# A nanobody against isoprenyl transferase, substitution by substitution

The starting design is a nanobody that sits against a largely helical surface of an isoprenyl transferase from Eubacteriales, using CDR2, CDR3 and part of its framework. The structures and binding effects described here all come from computation, and none has been measured.

Target sequence: MGILGIWKNKIRHSKAGKAEKRRLPRHIAIVMDGNRRWAKKRGVPSSVGYSFGAENFRKIATYCKNIGIEFLTVYAFSTENWKRGEEEVSSIMALLEKYLNEAIEKMEKERIRLNILGNTEVLSPKIRELVEKTRNISQGLQGFQVNLCLNYGGRDEILRAAYKYALDCKAGKINKPSQEEFSNFLYTAGIPDPDLVIRPSGEIRISNFLLWQSAYSEFYFTQTLWPDFDEHELELAIEAYGIRERRFGGA

Starting nanobody: QVQLVESGGGLVQAGGSLRLSCAASGFTVSTSGIAWFRRAPGKEREFVAYIVGDFGQLEYTDSVKGRFTISRDHAKNTVSLQMNSLRPEDTAVYYCAKLVVTTRGPEDYWGQGTRVTVSA

The two are predicted to dock like this:
Amino acid sequence: MGILGIWKNKIRHSKAGKAEKRRLPRHIAIVMDGNRRWAKKRGVPSSVGYSFGAENFRKIATYCKNIGIEFLTVYAFSTENWKRGEEEVSSIMALLEKYLNEAIEKMEKERIRLNILGNTEVLSPKIRELVEKTRNISQGLQGFQVNLCLNYGGRDEILRAAYKYALDCKAGKINKPSQEEFSNFLYTAGIPDPDLVIRPSGEIRISNFLLWQSAYSEFYFTQTLWPDFDEHELELAIEAYGIRERRFGGA
Amino acid sequence: QVQLVESGGGLVQAGGSLRLSCAASGFTVSTSGIAWFRRAPGKEREFVAYIVGDFGQLEYTDSVKGRFTISRDHAKNTVSLQMNSLRPEDTAVYYCAKLVVTTRGPEDYWGQGTRVTVSA
């Protein structure tokens, strides 16, 4: 019954014409960019911007679930973010720890699956413990899934996958190369590719996010900074997606 | 309608304490991001402290760490700034602000400010 059932009910309730006007992407991926700039504009530390970005993520995730999105993937912490100042990275990690604890308390009640993508083995023991707890709880849940890219880089992901794929080829486990088989070695194995990739904050680039998986995604760029990217902004992106898919025969 | 009213300012000697209060109406402080700022004579407004989120994520500017404490009272819908070990450099007008997320530009809500004077 989960999120997929809610999505189907909205479609069934609509007449044919209304269904044509509201085409939901199955999987939305977002680069949560602009937290530092948002903070700078207000004369507050970057940690304040990150806190507001995290609150907005919670709001957007809840909204996605309620309107029937099946998967939401977000770029939470890139492998390149380690280059930020020590105090700033510590603030992000403390916020991540706090968020994961809160999510663990609420996942079953809210029926949200949380999946962590990326190299988590280099993170603190506390965060690794929380990641494992999150995975265990998610295995017992169904429906809407949030994928949190944590210590993630698309180039690193592809390299990791390529190495493991090559080992299986050498061992005779793979007879014929295919894109589908290679995809099973990515962090996103078993997750459909994103239909819509959103990048707020005015930059028009991928920044090492989901390089393999976004090959056929619709891209939506906006000047709005992530903390300001509310439900209305999301609906504008979904509307644009629906118009583009109708005109160009997506799938 | 969102409103913020600061109180608790005054004249105090160095080493003393004051407690500022920010009374909020039109929104709930428990789920809002509330910050304290200050503007010293002839200077730009600067960040002092913030509190946000259900669990009360906190941050302070370096010059007040260990001396100032921000807190919320959910029943009274207020945010307070306890200022201890005050110094003449803390002399300023103190403002509380609700940091707002909006698609139509930044329209944070500000109180009118409360004056704090710390005499040598």

Numbering runs sequentially along each chain, with no antibody scheme. The binder's framework residues Phe37 and Phe47 rest on target Val44. In CDR2, Tyr50 and Glu59 hydrogen bond to target Ser51 and Ser47 respectively, and Phe55 lies against target Lys98 and Glu102. CDR3 sets Leu99 and Val101 on the target's Trp38 and Phe52, makes backbone hydrogen bonds to target Arg42 and Asp228, and pairs its Asp108 with that same arginine.

## The outer contacts of CDR3 and CDR2

Step 1, T103H, is predicted to be neutral for binding. Binder Thr103 touches target Glu233, and the larger histidine also reaches the neighboring His232. Elsewhere, binder Asp54 gains a salt bridge to target Arg58, while binder Val52 comes off target Phe52. The gains and the loss may cancel. The parent sequence, meaning the best design so far, remains the starting one.

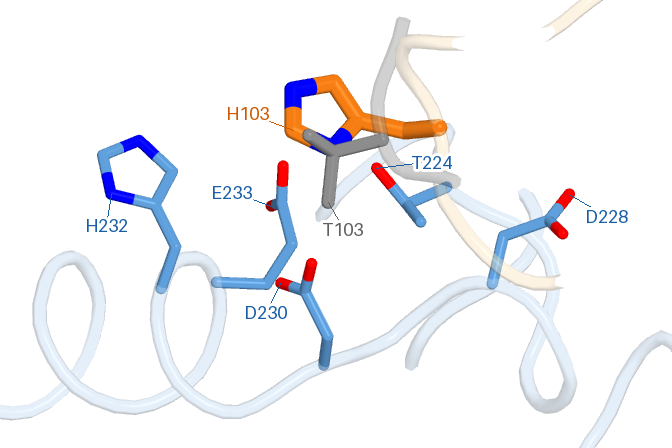
T103H beside target Asp228, His232 and Glu233, with the old side chain gray, the new one orange and target residues blue. These views use one predicted model apiece and draw its polar contacts as dashes; the text follows the consensus of the predictions, so the two can differ.

Introduced into the parent sequence in step 2, F55Y produces no net change in predicted binding and is not kept. Like phenylalanine, tyrosine lies against target Glu102, but packing against target Lys98 gives way to a backbone hydrogen bond. The added hydroxyl seems to offer little.

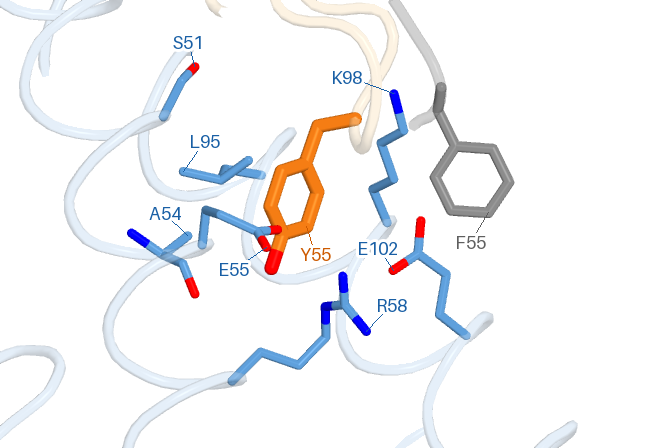
F55Y near target Lys98 and Glu102, with the old binder laid onto the new pose.

## Around target Trp38, Arg42 and Phe52, and the CDR2 aromatic

Carrying G33A/D108E in step 3, the nanobody is expected to bind worse than the parent sequence. Binder Gly33, in CDR1, grazes target Phe52, and Asp108 forms the salt bridge to target Arg42. The variant cannot be placed reliably, so its contacts are unknown. An added methyl could crowd the interface, or a longer acid could misalign the ion pair, but this step cannot separate the two.

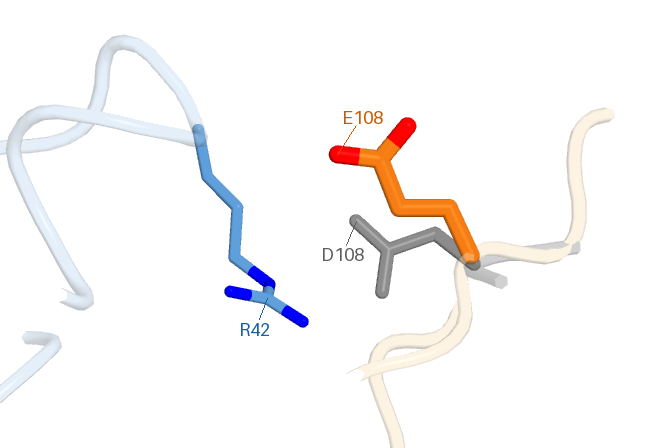
D108E and target Arg42, with the variant laid onto the earlier design's pose.

In step 4, L99G/V100Q is computed to be unfavorable for binding. In the parent sequence, Leu99 covers target Trp38 and Phe52, while Val100 bonds to target Arg42 through its backbone. No dependable pose emerges for the variant. Stripping a hydrophobic side chain from two aromatic rings is a plausible cost, although the glutamine may contribute too.

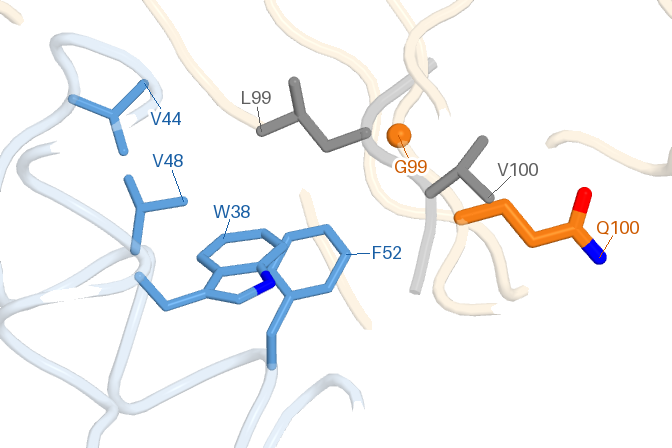
L99G/V100Q overlaid on the earlier pose, with target Trp38, Val44, Val48 and Phe52.

Step 5 introduces F55V/L99Y/V101I, which produces a loss in predicted binding. It shrinks the side chain facing target Lys98 and Glu102 and enlarges both of those on target Trp38 and Phe52. The binding geometry is again uncertain, so lost CDR2 packing and a crowded CDR3 are only possibilities.

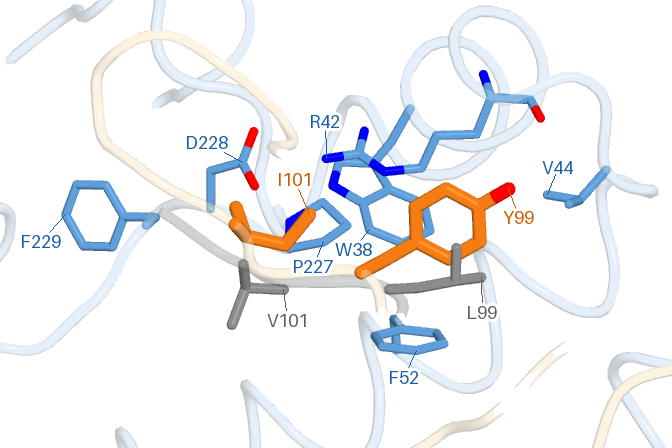
L99Y and V101I laid onto the earlier pose, near target Trp38, Phe52 and Pro227.

With F55W in step 6, the nanobody is predicted to bind like the parent sequence. The indole trades target Lys98 and Glu102 for Ala54, Arg58, Leu95 and Tyr99, and binder Asp54 picks up the salt bridge to target Arg58. This helical surface apparently accommodates different aromatic rings without much preference, and Phe55 stays.

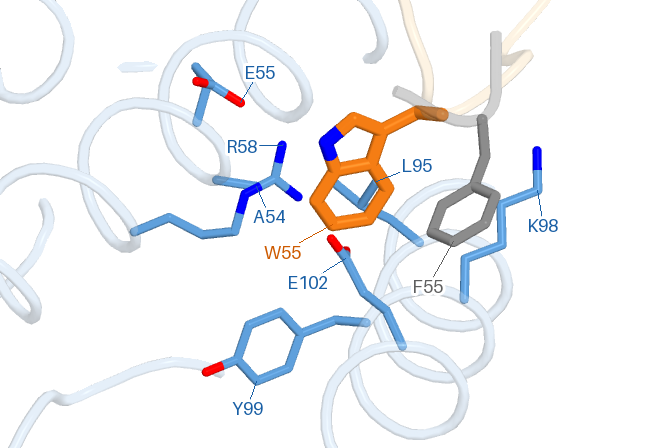
F55W among target Ala54, Arg58, Leu95, Lys98, Tyr99 and Glu102.

L99I, alone in step 7, is unfavorable for modelled binding. Isoleucine matches leucine in size and is similarly hydrophobic, yet the variant has no trustworthy pose. Branching next to the backbone may spoil the fit against target Trp38 and Phe52, or alter the course of CDR3. Either reading suggests that shape matters at this position.

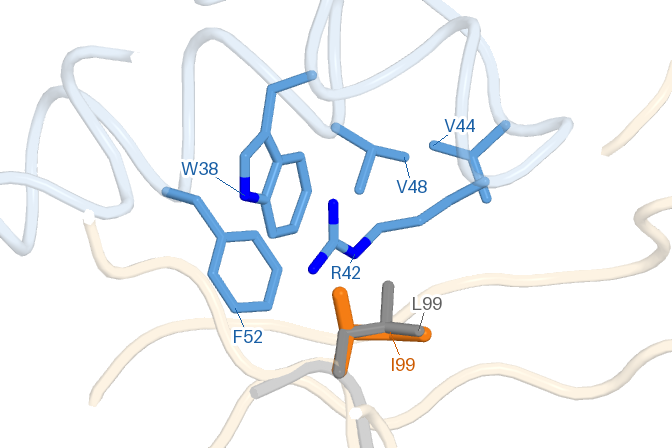
L99I placed on the earlier pose, with target Trp38, Arg42, Val44, Val48 and Phe52.

In step 8, putting F55G/L99I into the parent sequence lowers predicted binding. The ring that lay against target Lys98 and Glu102 is gone, and the complex cannot be modelled with confidence. Since L99I is unfavorable by itself, we cannot tell what the glycine costs. The starting design is still the parent sequence.

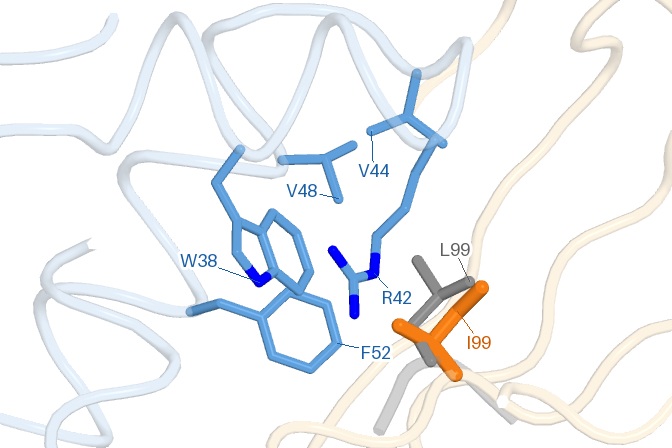
The L99I substitution of step 8, with target Trp38, Val44, Val48 and Phe52.

## CDR3 along target Pro227 and Asp228

Carrying T102G in step 9, the nanobody is predicted to bind far better than the parent sequence. Threonine and glycine make the same backbone hydrogen bond to target Asp228, and the contact gained is elsewhere, between binder Phe55 and target Tyr99. That hardly explains so large an effect. Perhaps removing the side chain lets the loop hold its hydrogen bond with less strain. T102G is carried forward.

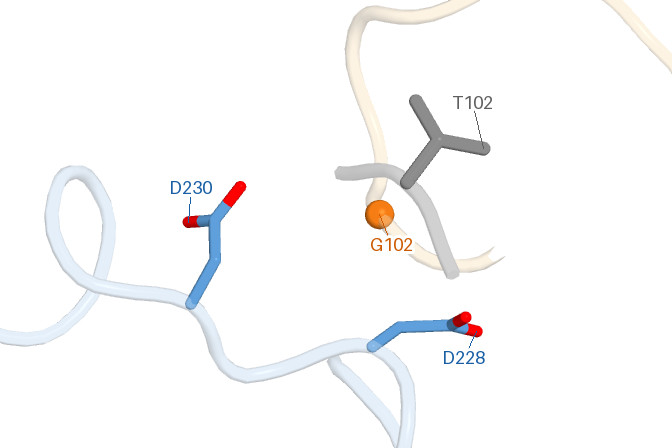
T102G next to target Asp228 and Asp230.

Step 10, Q57V/V100T/V101S, is favorable for predicted binding. Binder Val57 only brushes target Ser51, Leu95 and Lys98, where glutamine had packed. Thr100 keeps the backbone bond to target Arg42, and Ser101 stays on target Phe52 but gives up packing against Trp38 and Pro227. Binder Leu99 also leaves target Trp38, and binder Glu59 leaves target Val48.

Thinner packing does not account for a gain. More polar side chains might suit this stretch of CDR3, but no single substitution can take the credit. All three join the parent sequence.

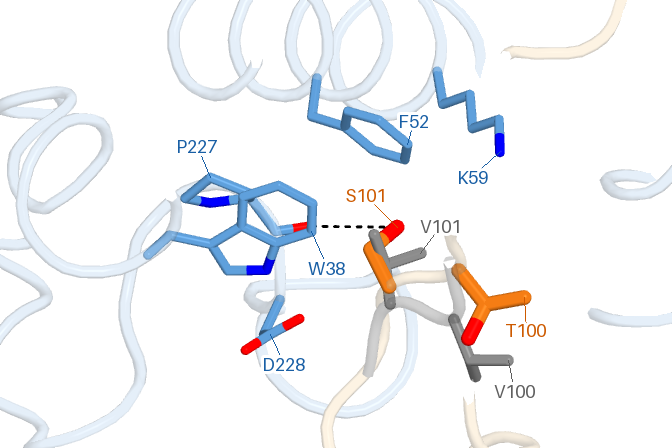
V100T and V101S with target Trp38, Phe52, Lys59, Pro227 and Asp228.

## The CDR2 face and the middle of CDR3

Introduced in step 11, Y50F/E59T/G102H produces a loss in computed binding and is dropped. Binder Phe50 keeps tyrosine's packing on target Val48 and Phe52. Thr59 touches target Val48 and removes a like-charge approach to target Glu87, but forfeits the contact with target Pro45 and the hydrogen bond to Ser47. Binder His102 only skims target Asp228 and Asp230, without glycine's backbone bond.

Elsewhere, binder Phe47 and Val52 gain packing, while binder Asp54 comes close to another acid, target Glu102. The missing hydrogen bonds are a reasonable explanation, though their shares are unresolved.

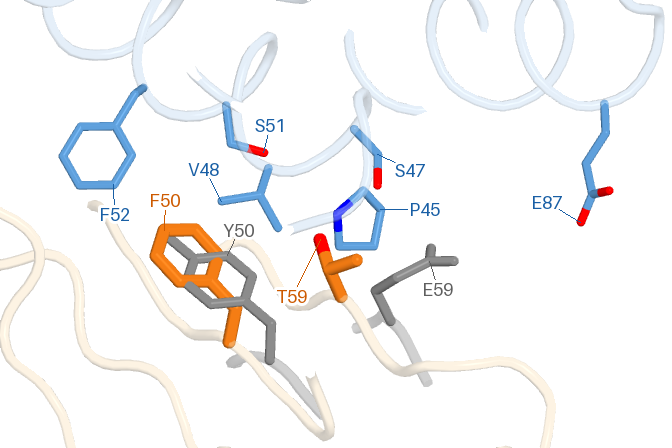
Y50F and E59T with target Pro45, Ser47, Val48, Ser51, Phe52 and Glu87.

With D54H/G102D in step 12, the nanobody is expected to bind far worse than the parent sequence. Binder His54 escapes aspartate's repulsion from target Glu55 and hydrogen bonds to target Arg58 and Glu102, at the price of the Arg58 salt bridge. Binder Asp102 makes no lasting contact, so the backbone bond to target Asp228 disappears, and binder Ser101 lifts off target Phe52.

A carboxylate near target Asp228 and Asp230 may well push the loop away, although D54H could share the blame. Neither substitution is kept.

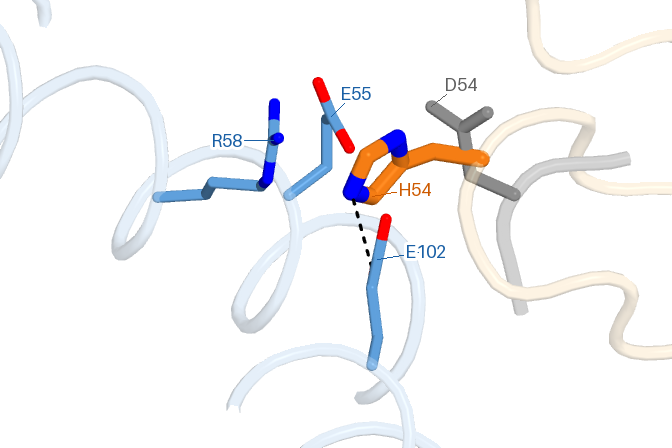
D54H beside target Glu55, Arg58 and Glu102.

In step 13, V52S/T103K is predicted to be favorable for binding. Binder residue 52 is in only glancing contact with target Ser51, as valine or as serine. Where Thr103 leaned on target Thr224, Asp228 and Glu233, lysine both packs against and hydrogen bonds to Thr224, and its backbone pairs with that of Asp228.

A positive charge should suit this acidic stretch, though the lysine forms no salt bridge, and its effect is not isolated from that of V52S. The gain comes despite binder Asp62 approaching the like charge of target Glu87. Both substitutions are carried forward.

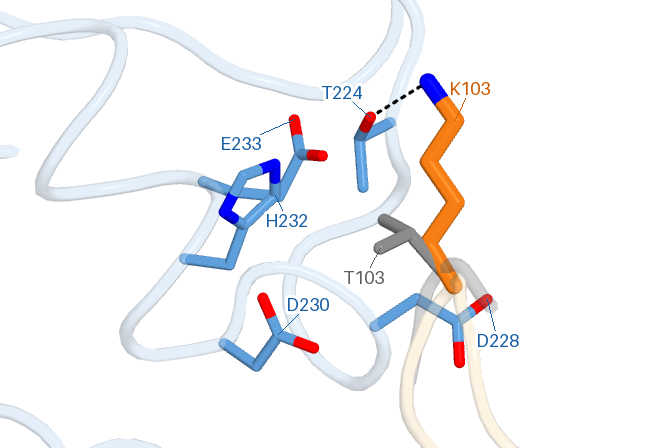
T103K with target Thr224, Asp228, Asp230, His232 and Glu233.

Step 14 brings F55W/V57Y into the parent sequence, with no net change in modelled binding. Tryptophan retains target Ala54, Leu95 and Lys98 but loses phenylalanine's contacts with target Glu55, Arg58 and Tyr99. Binder Tyr57 settles on target Ser47 and Leu95, whereas valine scarcely reached the surface. Binder Glu59 regains target Val48, while binder Gly56 loses its backbone bond to target Lys98. The extra bulk seems merely to redistribute contacts, and the pair is not kept.

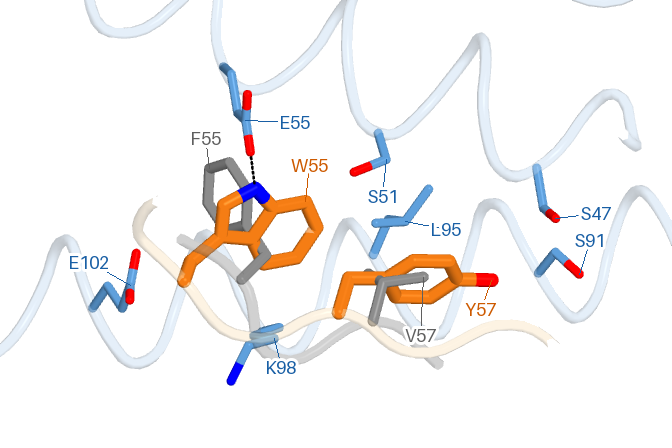
F55W/V57Y near target Ser47, Glu55, Leu95 and Lys98.

## The interface as a whole

The best design is that of step 13. It carries V52S/Q57V/V100T/V101S/T102G/T103K, has a confidently modelled interface, and is predicted to bind far better than the start.

Its sequence: QVQLVESGGGLVQAGGSLRLSCAASGFTVSTSGIAWFRRAPGKEREFVAYISGDFGVLEYTDSVKGRFTISRDHAKNTVSLQMNSLRPEDTAVYYCAKLTSGKRGPEDYWGQGTRVTVSA

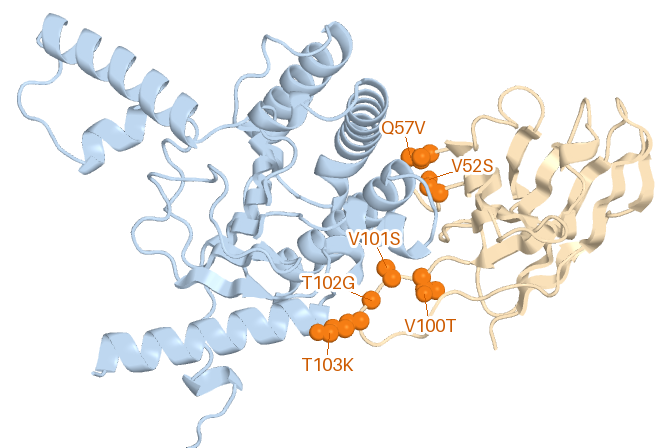
The whole final complex, with the target pale blue, the binder pale orange and the side chains that differ from the start as orange spheres.

The predictions favor a CDR3 that holds this target largely through its backbone, with Thr100 bonded to target Arg42, and Gly102 and Lys103 to target Asp228. Glycine at binder position 102 is the clearest single preference. Polar side chains surround it in the best design: Ser101 bonds to the backbone of target Pro227, Lys103 to target Thr224 and Arg104 to target His232.

The favored packing puts binder Leu99 on target Phe52, the framework phenylalanines on target Val44, and Tyr50 along target Val48, Ser51 and Phe52. At binder position 55, phenylalanine, tyrosine and tryptophan serve about equally, while small residues suffice at 52 and 57. The binder's acids Asp54, Asp108 and Glu59 meet target Arg58, Arg42 and Ser47 respectively, and appear worth keeping, although none is varied alone.

The predictions argue against replacing binder Leu99, even with isoleucine. Less directly, because these come only with other substitutions, they also disfavor a bulky or acidic side chain at binder position 102, where the backbone needs to lie close against the target's acidic loop.